Side-chain recognition between a minibinder and the immunity protein Imm1

The target was the immunity protein Imm1 from Actinomycetes, and the starting design was a minibinder of 63 residues. All structures and binding outcomes described here were computed, and none was measured by experiment.

Target sequence: MSDATTDLIGAIAAALAEDTAEEGWDAFALVLVFGDGYRSTHGYAYPADGSITPVSVDWDDIEEPLHTYLGGYLKPGDLLPATMLVQFDRTSGQYEVTFEDKDEDRWHAGPSNFQELREQLRPNFA

Starting design: DYTIIVTIDPEKAIPGVSPTIEVTKVDYENKILSVKVIRFIGDEKLIFKYEIKEGGAITIDLN

In silico complex, binder last:
Amino acid sequence: MSDATTDLIGAIAAALAEDTAEEGWDAFALVLVFGDGYRSTHGYAYPADGSITPVSVDWDDIEEPLHTYLGGYLKPGDLLPATMLVQFDRTSGQYEVTFEDKDEDRWHAGPSNFQELREQLRPNFA
Amino acid sequence: DYTIIVTIDPEKAIPGVSPTIEVTKVDYENKILSVKVIRFIGDEKLIFKYEIKEGGAITIDLN
Repeated sequence: MSDATTDLIGAIAAALAEDTAEEGWDAFALVLVFGDGYRSTHGYAYPADGSITPVSVDWDDIEEPLHTYLGGYLKPGDLLPATMLVQFDRTSGQYEVTFEDKDEDRWHAGPSNFQELREQLRPNFA
Repeated sequence: DYTIIVTIDPEKAIPGVSPTIEVTKVDYENKILSVKVIRFIGDEKLIFKYEIKEGGAITIDLN
């Protein structure tokens, strides 16, 4: 299965490895926001030792596989989601992509919520 | 024009919150500004990477 989902997850994983912010992570969660006149990424890597590492990904690194993924998911005339969450667990090979069409702040990370959010976004597919 | 708005409500201000805002790339052909924002909460941080198109704006709320 070399479909657009696998390509998107692979591009994110490669971008995380290039940043070298964390080696040997078991999972990641990446939030993409499609705002009016801007777009953003933020997220977390989850190493085996149980720690949580803040990460982000350059748009250039994921642009093409993201475009392909969304083109296969969205029909002509559909709007981009306000935000989307990509979760991947490397140890199980399981993933989930979640779209939020209206609330761009659904997974926003800030000083008052980041500790709850980083645990909330941890991939848990068992 | 590219707009970066930093807001804080002094009644909700959280001590030790200090953002770093760095322009990492300027794409003059497509008129896109790439910005890395790091938020610090004590020893911990949050990392955001933005692209802002001409006429666009981002808001960094320090609360």

The binder's fourth strand lay alongside a strand of the target, with Lys49, Glu51 and Lys53 making backbone hydrogen bonds to target Thr41, Arg39 and Gly37, respectively. Binder Ile14, Val17, Arg39 and Ile41 gathered around target Pro111, while binder Leu46 rested against nearby Phe114. Salt bridges joined binder Lys25 to target Asp60, binder Glu44 to target Arg118, and binder Lys49 to target Asp19 and Asp58. Each variant was compared with the parent sequence, meaning the best design up to that point.

1. The variant with K25L and Y50L showed a large loss of predicted affinity. Binder Lys25, on the second strand, had paired with target Asp60, and binder Tyr50, on the fourth, had lain against target Tyr38 and Ser40. Leucine offers neither a charge nor a ring, but the variant could not be placed reliably, and either mutation might have been responsible.

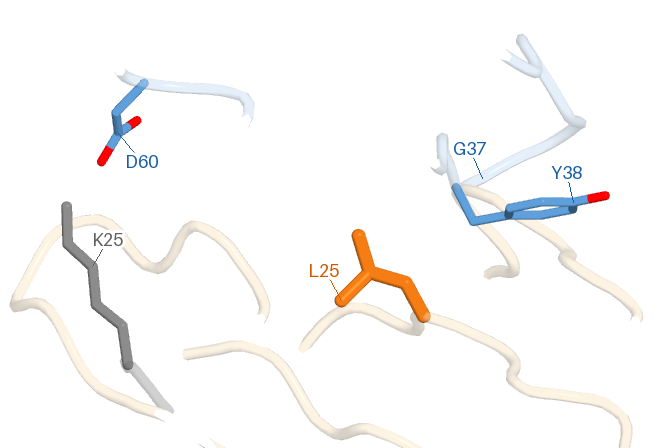
K25L near target Gly37, Tyr38 and Asp60, with the variant laid onto the parent's pose and the old side chain in gray, the new one in orange and target residues in blue. Dashes in these pictures mark polar contacts in a single prediction; some don't hold up in repeat predictions, and the text doesn't count them.

2. Carrying K25M and F48Y, the modelled complex appeared far less stable than the parent's. Methionine could not sustain the salt bridge to target Asp60, and tyrosine added a hydroxyl to a fourth-strand ring that had touched target His42 and Ala109. The binding geometry was again uncertain.

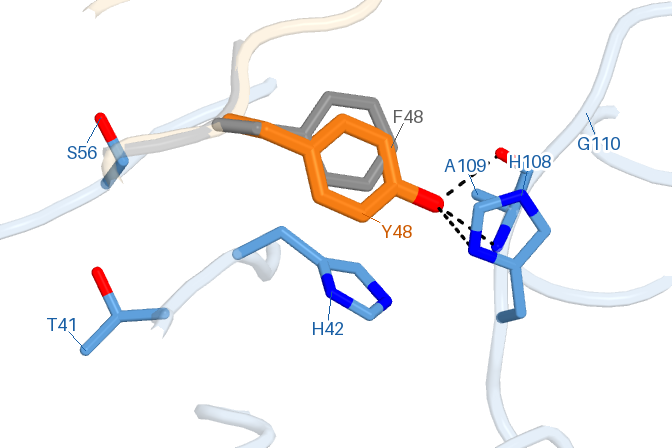
F48Y beside target His42 and Ala109.

3. K25G with I52A gave a much looser predicted binder, with no dependable placement. Binder Ile52 had only grazed target Gly37 and Tyr38, although shortening it, like putting glycine in a strand, might have weakened the fold. Removal of Lys25 was common to all the variants so far, suggesting that its positive charge mattered.

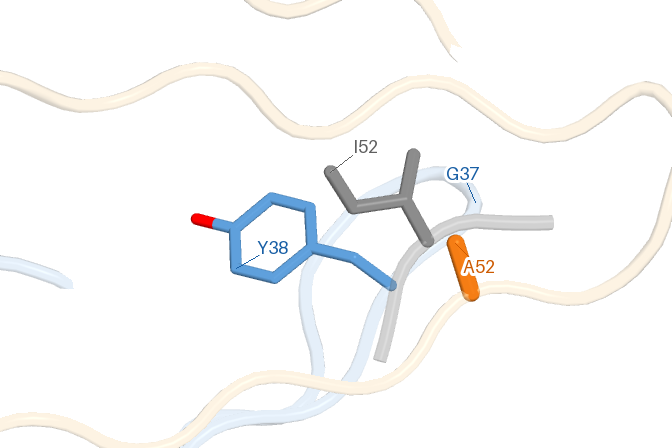
I52A near target Gly37 and Tyr38.

4. Bearing R39I and K53E, the binder was predicted to bind much more strongly. On its third strand, Ile39 touched target Pro111 more lightly than arginine had, while Glu53 kept the backbone hydrogen bond to target Gly37. Binder Ile14 and the terminal Asn63 newly engaged target Ser112, by packing and hydrogen bonding respectively. Shedding positive charge may have suited this acidic target, and isoleucine favors strands, but the contributions were not separated. This variant became the parent sequence.

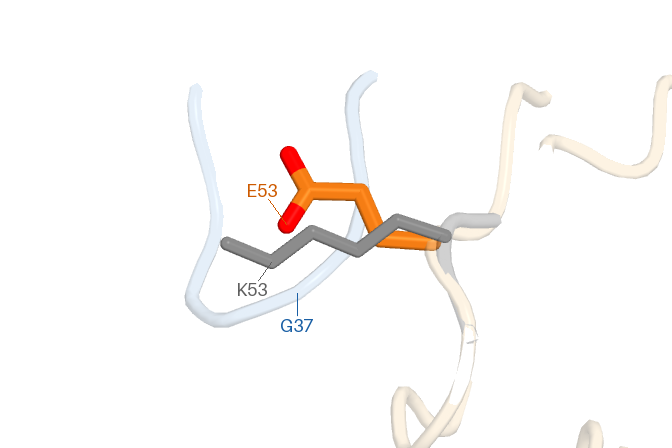
K53E beside target Gly37.

5. With K45Q and N63S, predicted binding was essentially unaffected. Binder Gln45, on the fourth strand, drew back from target Pro54, and Ser63 gave up the hydrogen bonds to target Ser112. Neither contact seemed indispensable, and the parent was retained.

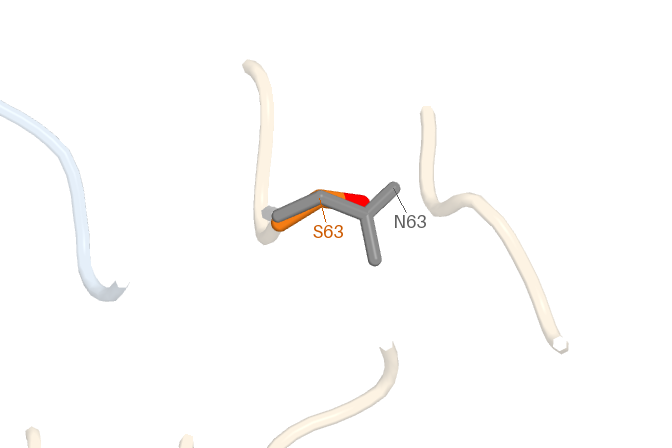
N63S, with no target residue close enough to be drawn.

6. In the modelled complex, the variant with E51Y and N63E bound less favorably than the parent. Binder Glu51 had formed a salt bridge with target Arg39 while sitting near the like charges of target Asp60 and Glu63. Tyrosine traded that arrangement for packing on target Arg39, Trp59 and Asp60, with a hydrogen bond to the last. Binder Glu63 still bonded to target Ser112, so the contacts left the cause unclear.

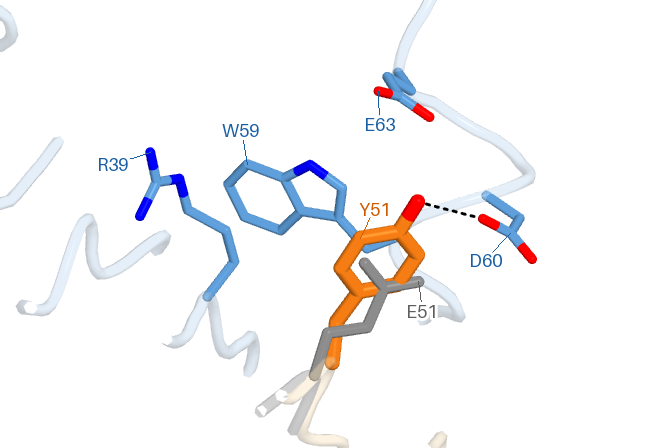
E51Y among target Arg39, Trp59, Asp60 and Glu63.

7. The combination of I47M and N63M lost predicted affinity. Binder Met47, on the fourth strand, lay on target Pro54 as isoleucine had, and Met63 preserved the hydrogen bonds to target Ser112. The contacts did not explain the decline, although flexible methionines can be costly to immobilize.

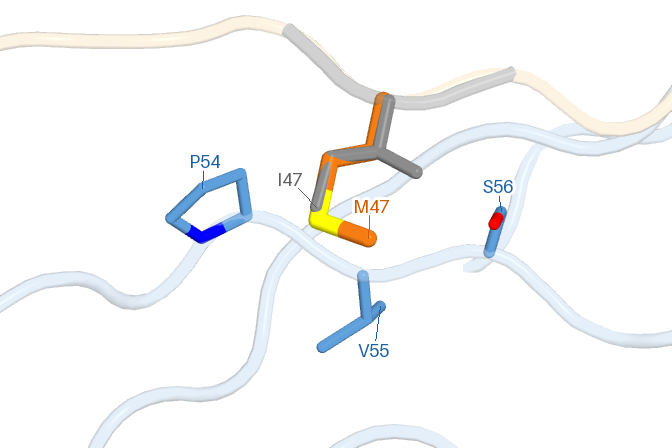
I47M beside target Pro54, Val55 and Ser56.

8. Carrying I39R and E44D, the complex appeared far less stable in the prediction. The shorter Asp44 still reached target Phe114 and Arg118. The restored binder Arg39 only brushed target Pro111, while binder Val17 lost its contact with that proline and Ile14 left target Ser112. A long, charged side chain at position 39 may have unsettled the nonpolar cluster.

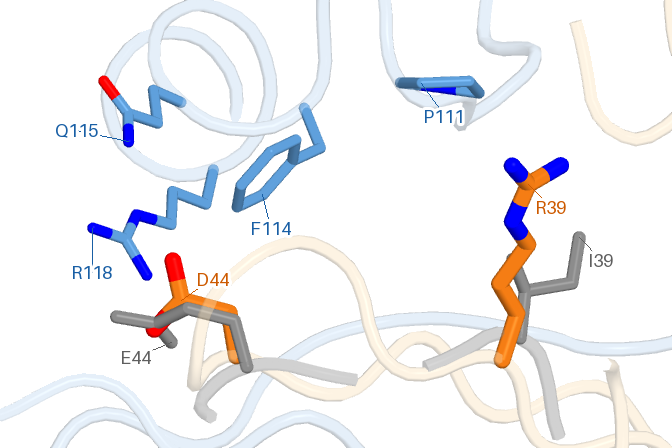
E44D and I39R near target Pro111, Phe114 and Arg118.

9. I14F with L62M produced a looser predicted binder. Both sites lay in loops: Phe14 still covered target Pro111 and Ser112, and Met62 remained marginal to Pro111. Binder Asn63, however, lost its backbone-to-backbone hydrogen bond with target Ser112, perhaps because the bulkier ring or the altered neighbor shifted the chain end.

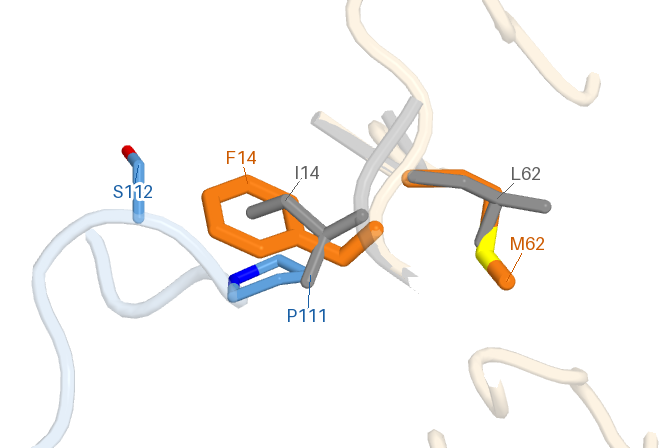
I14F and L62M near target Pro111 and Ser112.

10. Bearing K25R and F48D, the binder had about the same predicted strength, and the parent stayed. Arginine preserved the salt bridge to target Asp60, consistent with a need for positive charge at position 25. Binder Asp48 kept contact with target His42 but not Ala109, while binder Leu46 gained target Pro111. The ring at position 48 was apparently dispensable in this setting.

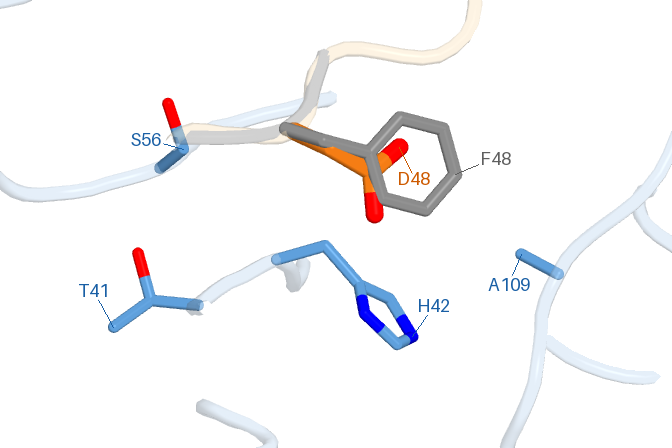
F48D near target His42 and Ala109.

11. With I14E and G56S, predicted binding suffered. Binder Glu14 stayed on target Pro111 but lost Ser112, whereas the loop residue Ser56 packed more closely on target Gly37 than glycine had. A carboxylate was plausibly a poor partner for the proline ring, though replacing a loop glycine could also have introduced strain.

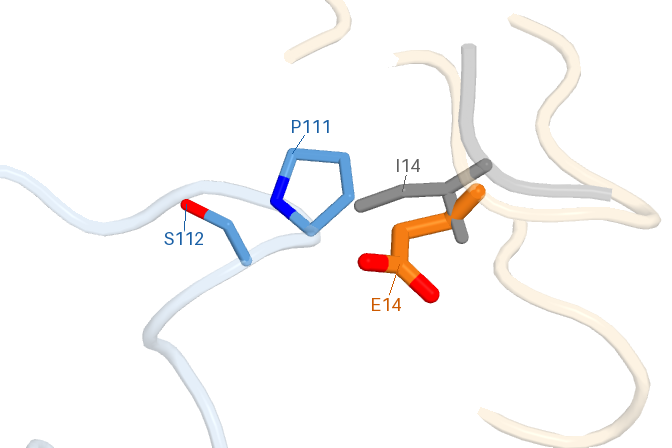
I14E near target Pro111 and Ser112.

12. In the calculation, the variant with I47A and N63S bound about as favorably as the parent, which was kept. Binder Ala47 touched target Val55 as well as Pro54, so a methyl group seemed sufficient there. Binder Ser63 retained a hydrogen bond to target Ser112, though not the one between their backbones.

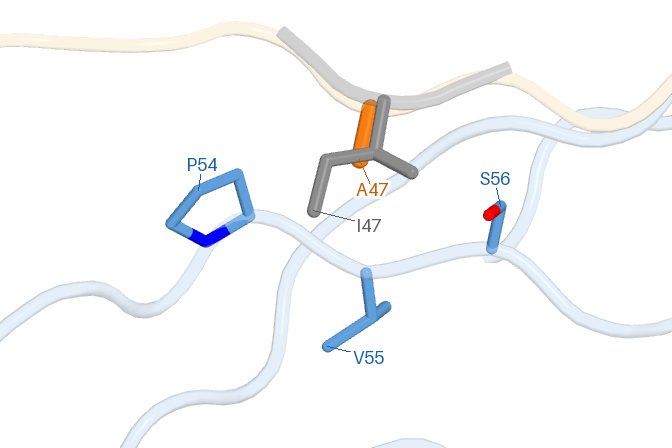
I47A beside target Pro54 and Val55.

13. The variant with I39W and E51Q showed a large drop in predicted affinity. Binder Trp39 packed more fully on target Pro111, and binder Leu46 gained target Tyr44. Gln51 exchanged the salt bridge with target Arg39 for a hydrogen bond to target Asp60. Added contact thus brought no net benefit, and the indole, like arginine, may have been too large for its site.

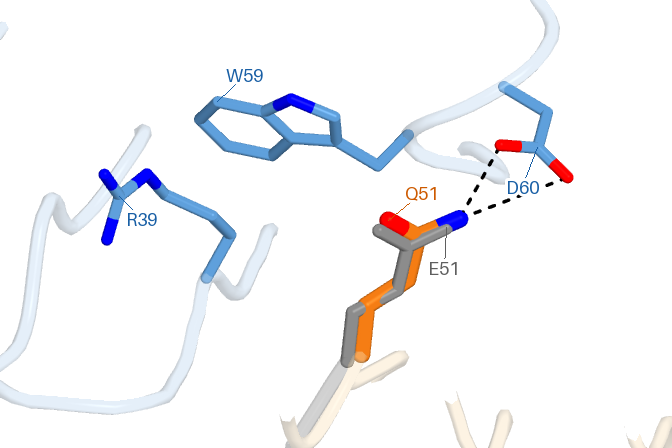
E51Q among target Arg39, Trp59 and Asp60.

14. Carrying I14L and A57P, the modelled complex appeared much less stable. Binder Leu14 scarcely reached target Pro111 and left Ser112, with which binder Asn63 also lost its backbone pairing. On the fifth strand, Pro57 gave up alanine's faint contacts with target Asp36 and Tyr38. Isoleucine's branching may have fitted better, but proline, lacking an amide hydrogen, could equally have disrupted the strand.

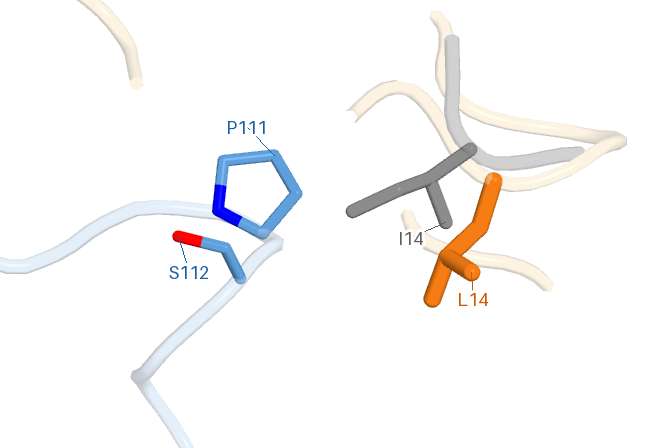
I14L near target Pro111 and Ser112.

15. K49N with E53T gave a binder predicted to be about as tight as the parent, which remained in place. Binder Asn49 lost the salt bridges to target Asp19 and Asp58 but hydrogen-bonded to target Ser56 and the backbone of Val57. Binder Thr53 added a hydrogen bond to the backbone of target Gly37. Strand pairing survived at both sites, and the neutral bonds may have offset the lost ion pairs.

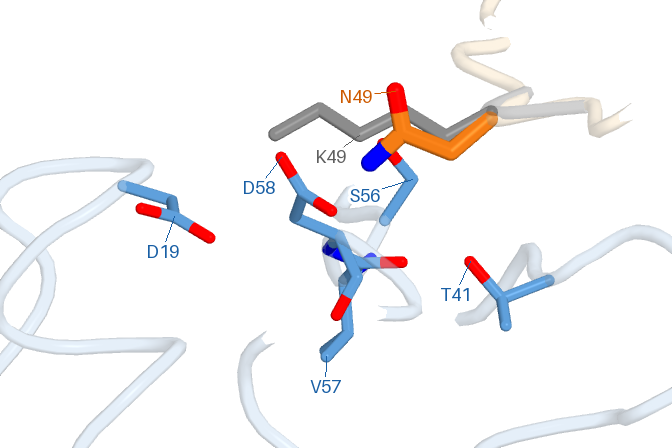
K49N among target Asp19, Thr41, Ser56, Val57 and Asp58.

16. Bearing E44D and E51F, the binder showed little change in predicted strength and was not carried forward. Binder Asp44 kept its salt bridge to target Arg118, and Phe51 spread over target Arg39, Trp59 and Asp60, perhaps compensating for its own lost ion pair. The tolerance of E44D here pointed to I39R as the likelier liability in variant 8.

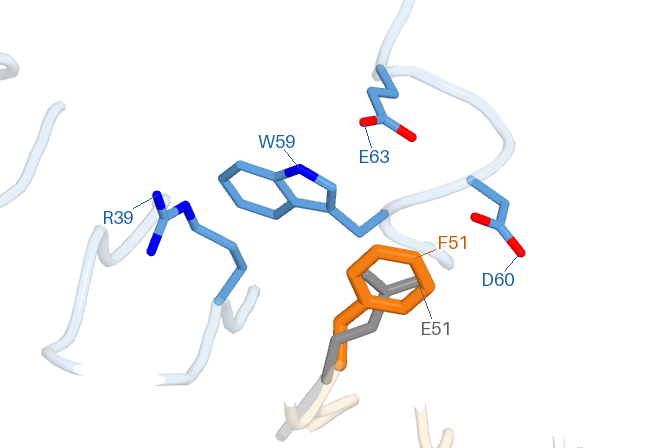
E51F among target Arg39, Trp59, Asp60 and Glu63.

17. With E51D and N63R, predicted binding weakened. Binder Asp51 lost both the salt bridge to target Arg39 and the packing on Trp59, yet stayed near the like charge of Asp60. It apparently kept glutamate's drawback without its benefits. Binder Arg63 also lost backbone pairing with target Ser112, although another hydrogen bond to it remained.

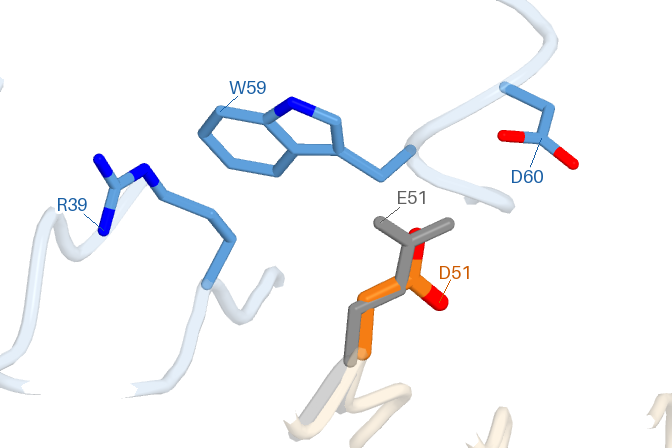
E51D near target Arg39, Trp59 and Asp60.

18. In the modelled complex, the variant with E44Q and E51Y bound about as favorably as the parent, which was retained. Binder Gln44 stayed on target Phe114 without the salt bridge to Arg118, and Tyr51 packed on target Arg39, Trp59 and Asp60. This tolerance of tyrosine cast suspicion on N63E in variant 6.

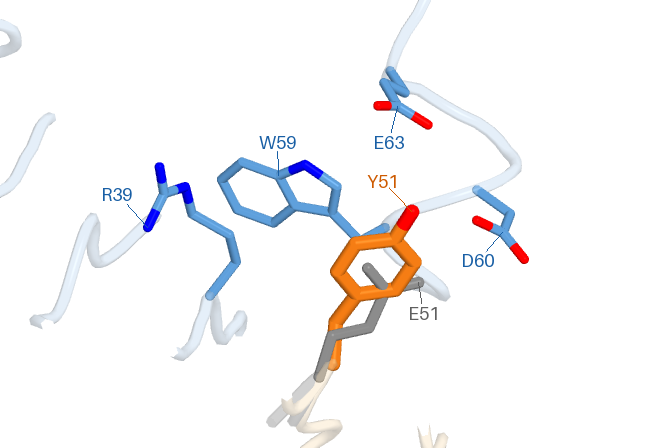
E51Y beside target Arg39, Trp59, Asp60 and Glu63.

19. The variant with Y28E and E51Q gained predicted affinity and became the parent sequence. Binder position 28, in a loop, had no persistent target contact before or after. Gln51 gave up the salt bridge to target Arg39 but kept the backbone pairing and the packing on Trp59, and it hydrogen-bonded to Asp60. Relief of charge repulsion was a plausible cause, though an indirect effect of Y28E could not be excluded. The result also implicated I39W in the decline of variant 13.

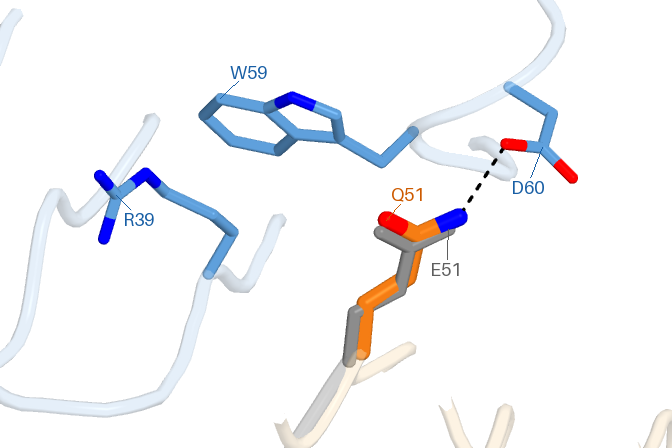
E51Q beside target Arg39, Trp59 and Asp60.

Variant 19 was the best design overall. It carried Y28E, R39I, E51Q and K53E, had a confidently modelled interface, and was predicted to bind far better than the starting design.

Final design: DYTIIVTIDPEKAIPGVSPTIEVTKVDEENKILSVKVIIFIGDEKLIFKYQIEEGGAITIDLN

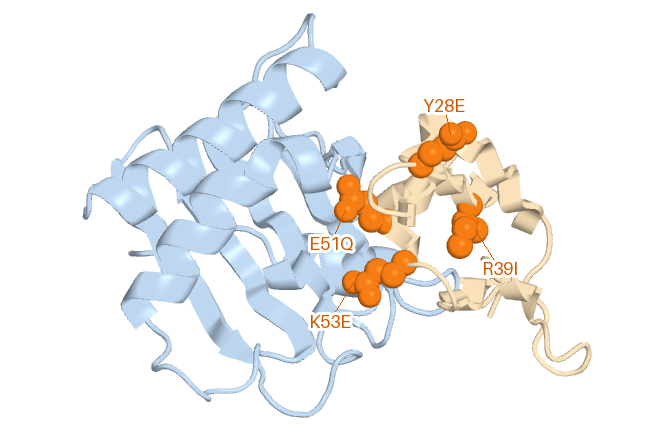
The final complex, with the target in pale blue, the binder in pale orange and the side chains that differ from the start as orange spheres.

Because mutations were always made in pairs, the preferences of single positions remained inferences. The predictions favored a binder whose positions 49, 51 and 53 paired through the backbone with target Thr41, Arg39 and Gly37, an arrangement that accommodated varied side chains. Facing target Asp60, they favored lysine or arginine at binder position 25 and a neutral glutamine at 51, where aromatic rings were tolerable and aspartate was suspect. Around target Pro111 and Phe114, they favored isoleucine at binder positions 14 and 39, alongside the untested Val17, Ile41 and Leu46. Asparagine or serine suited position 63, next to target Ser112.

The salt bridges of binder positions 44 and 49, and the bulk at 47 and 48, appeared negotiable. The changes to avoid were those that accompanied predicted losses: removing the positive charge at 25, placing arginine or tryptophan at 39, replacing Ile14, lengthening the side chain at 63, and putting proline into the fifth strand.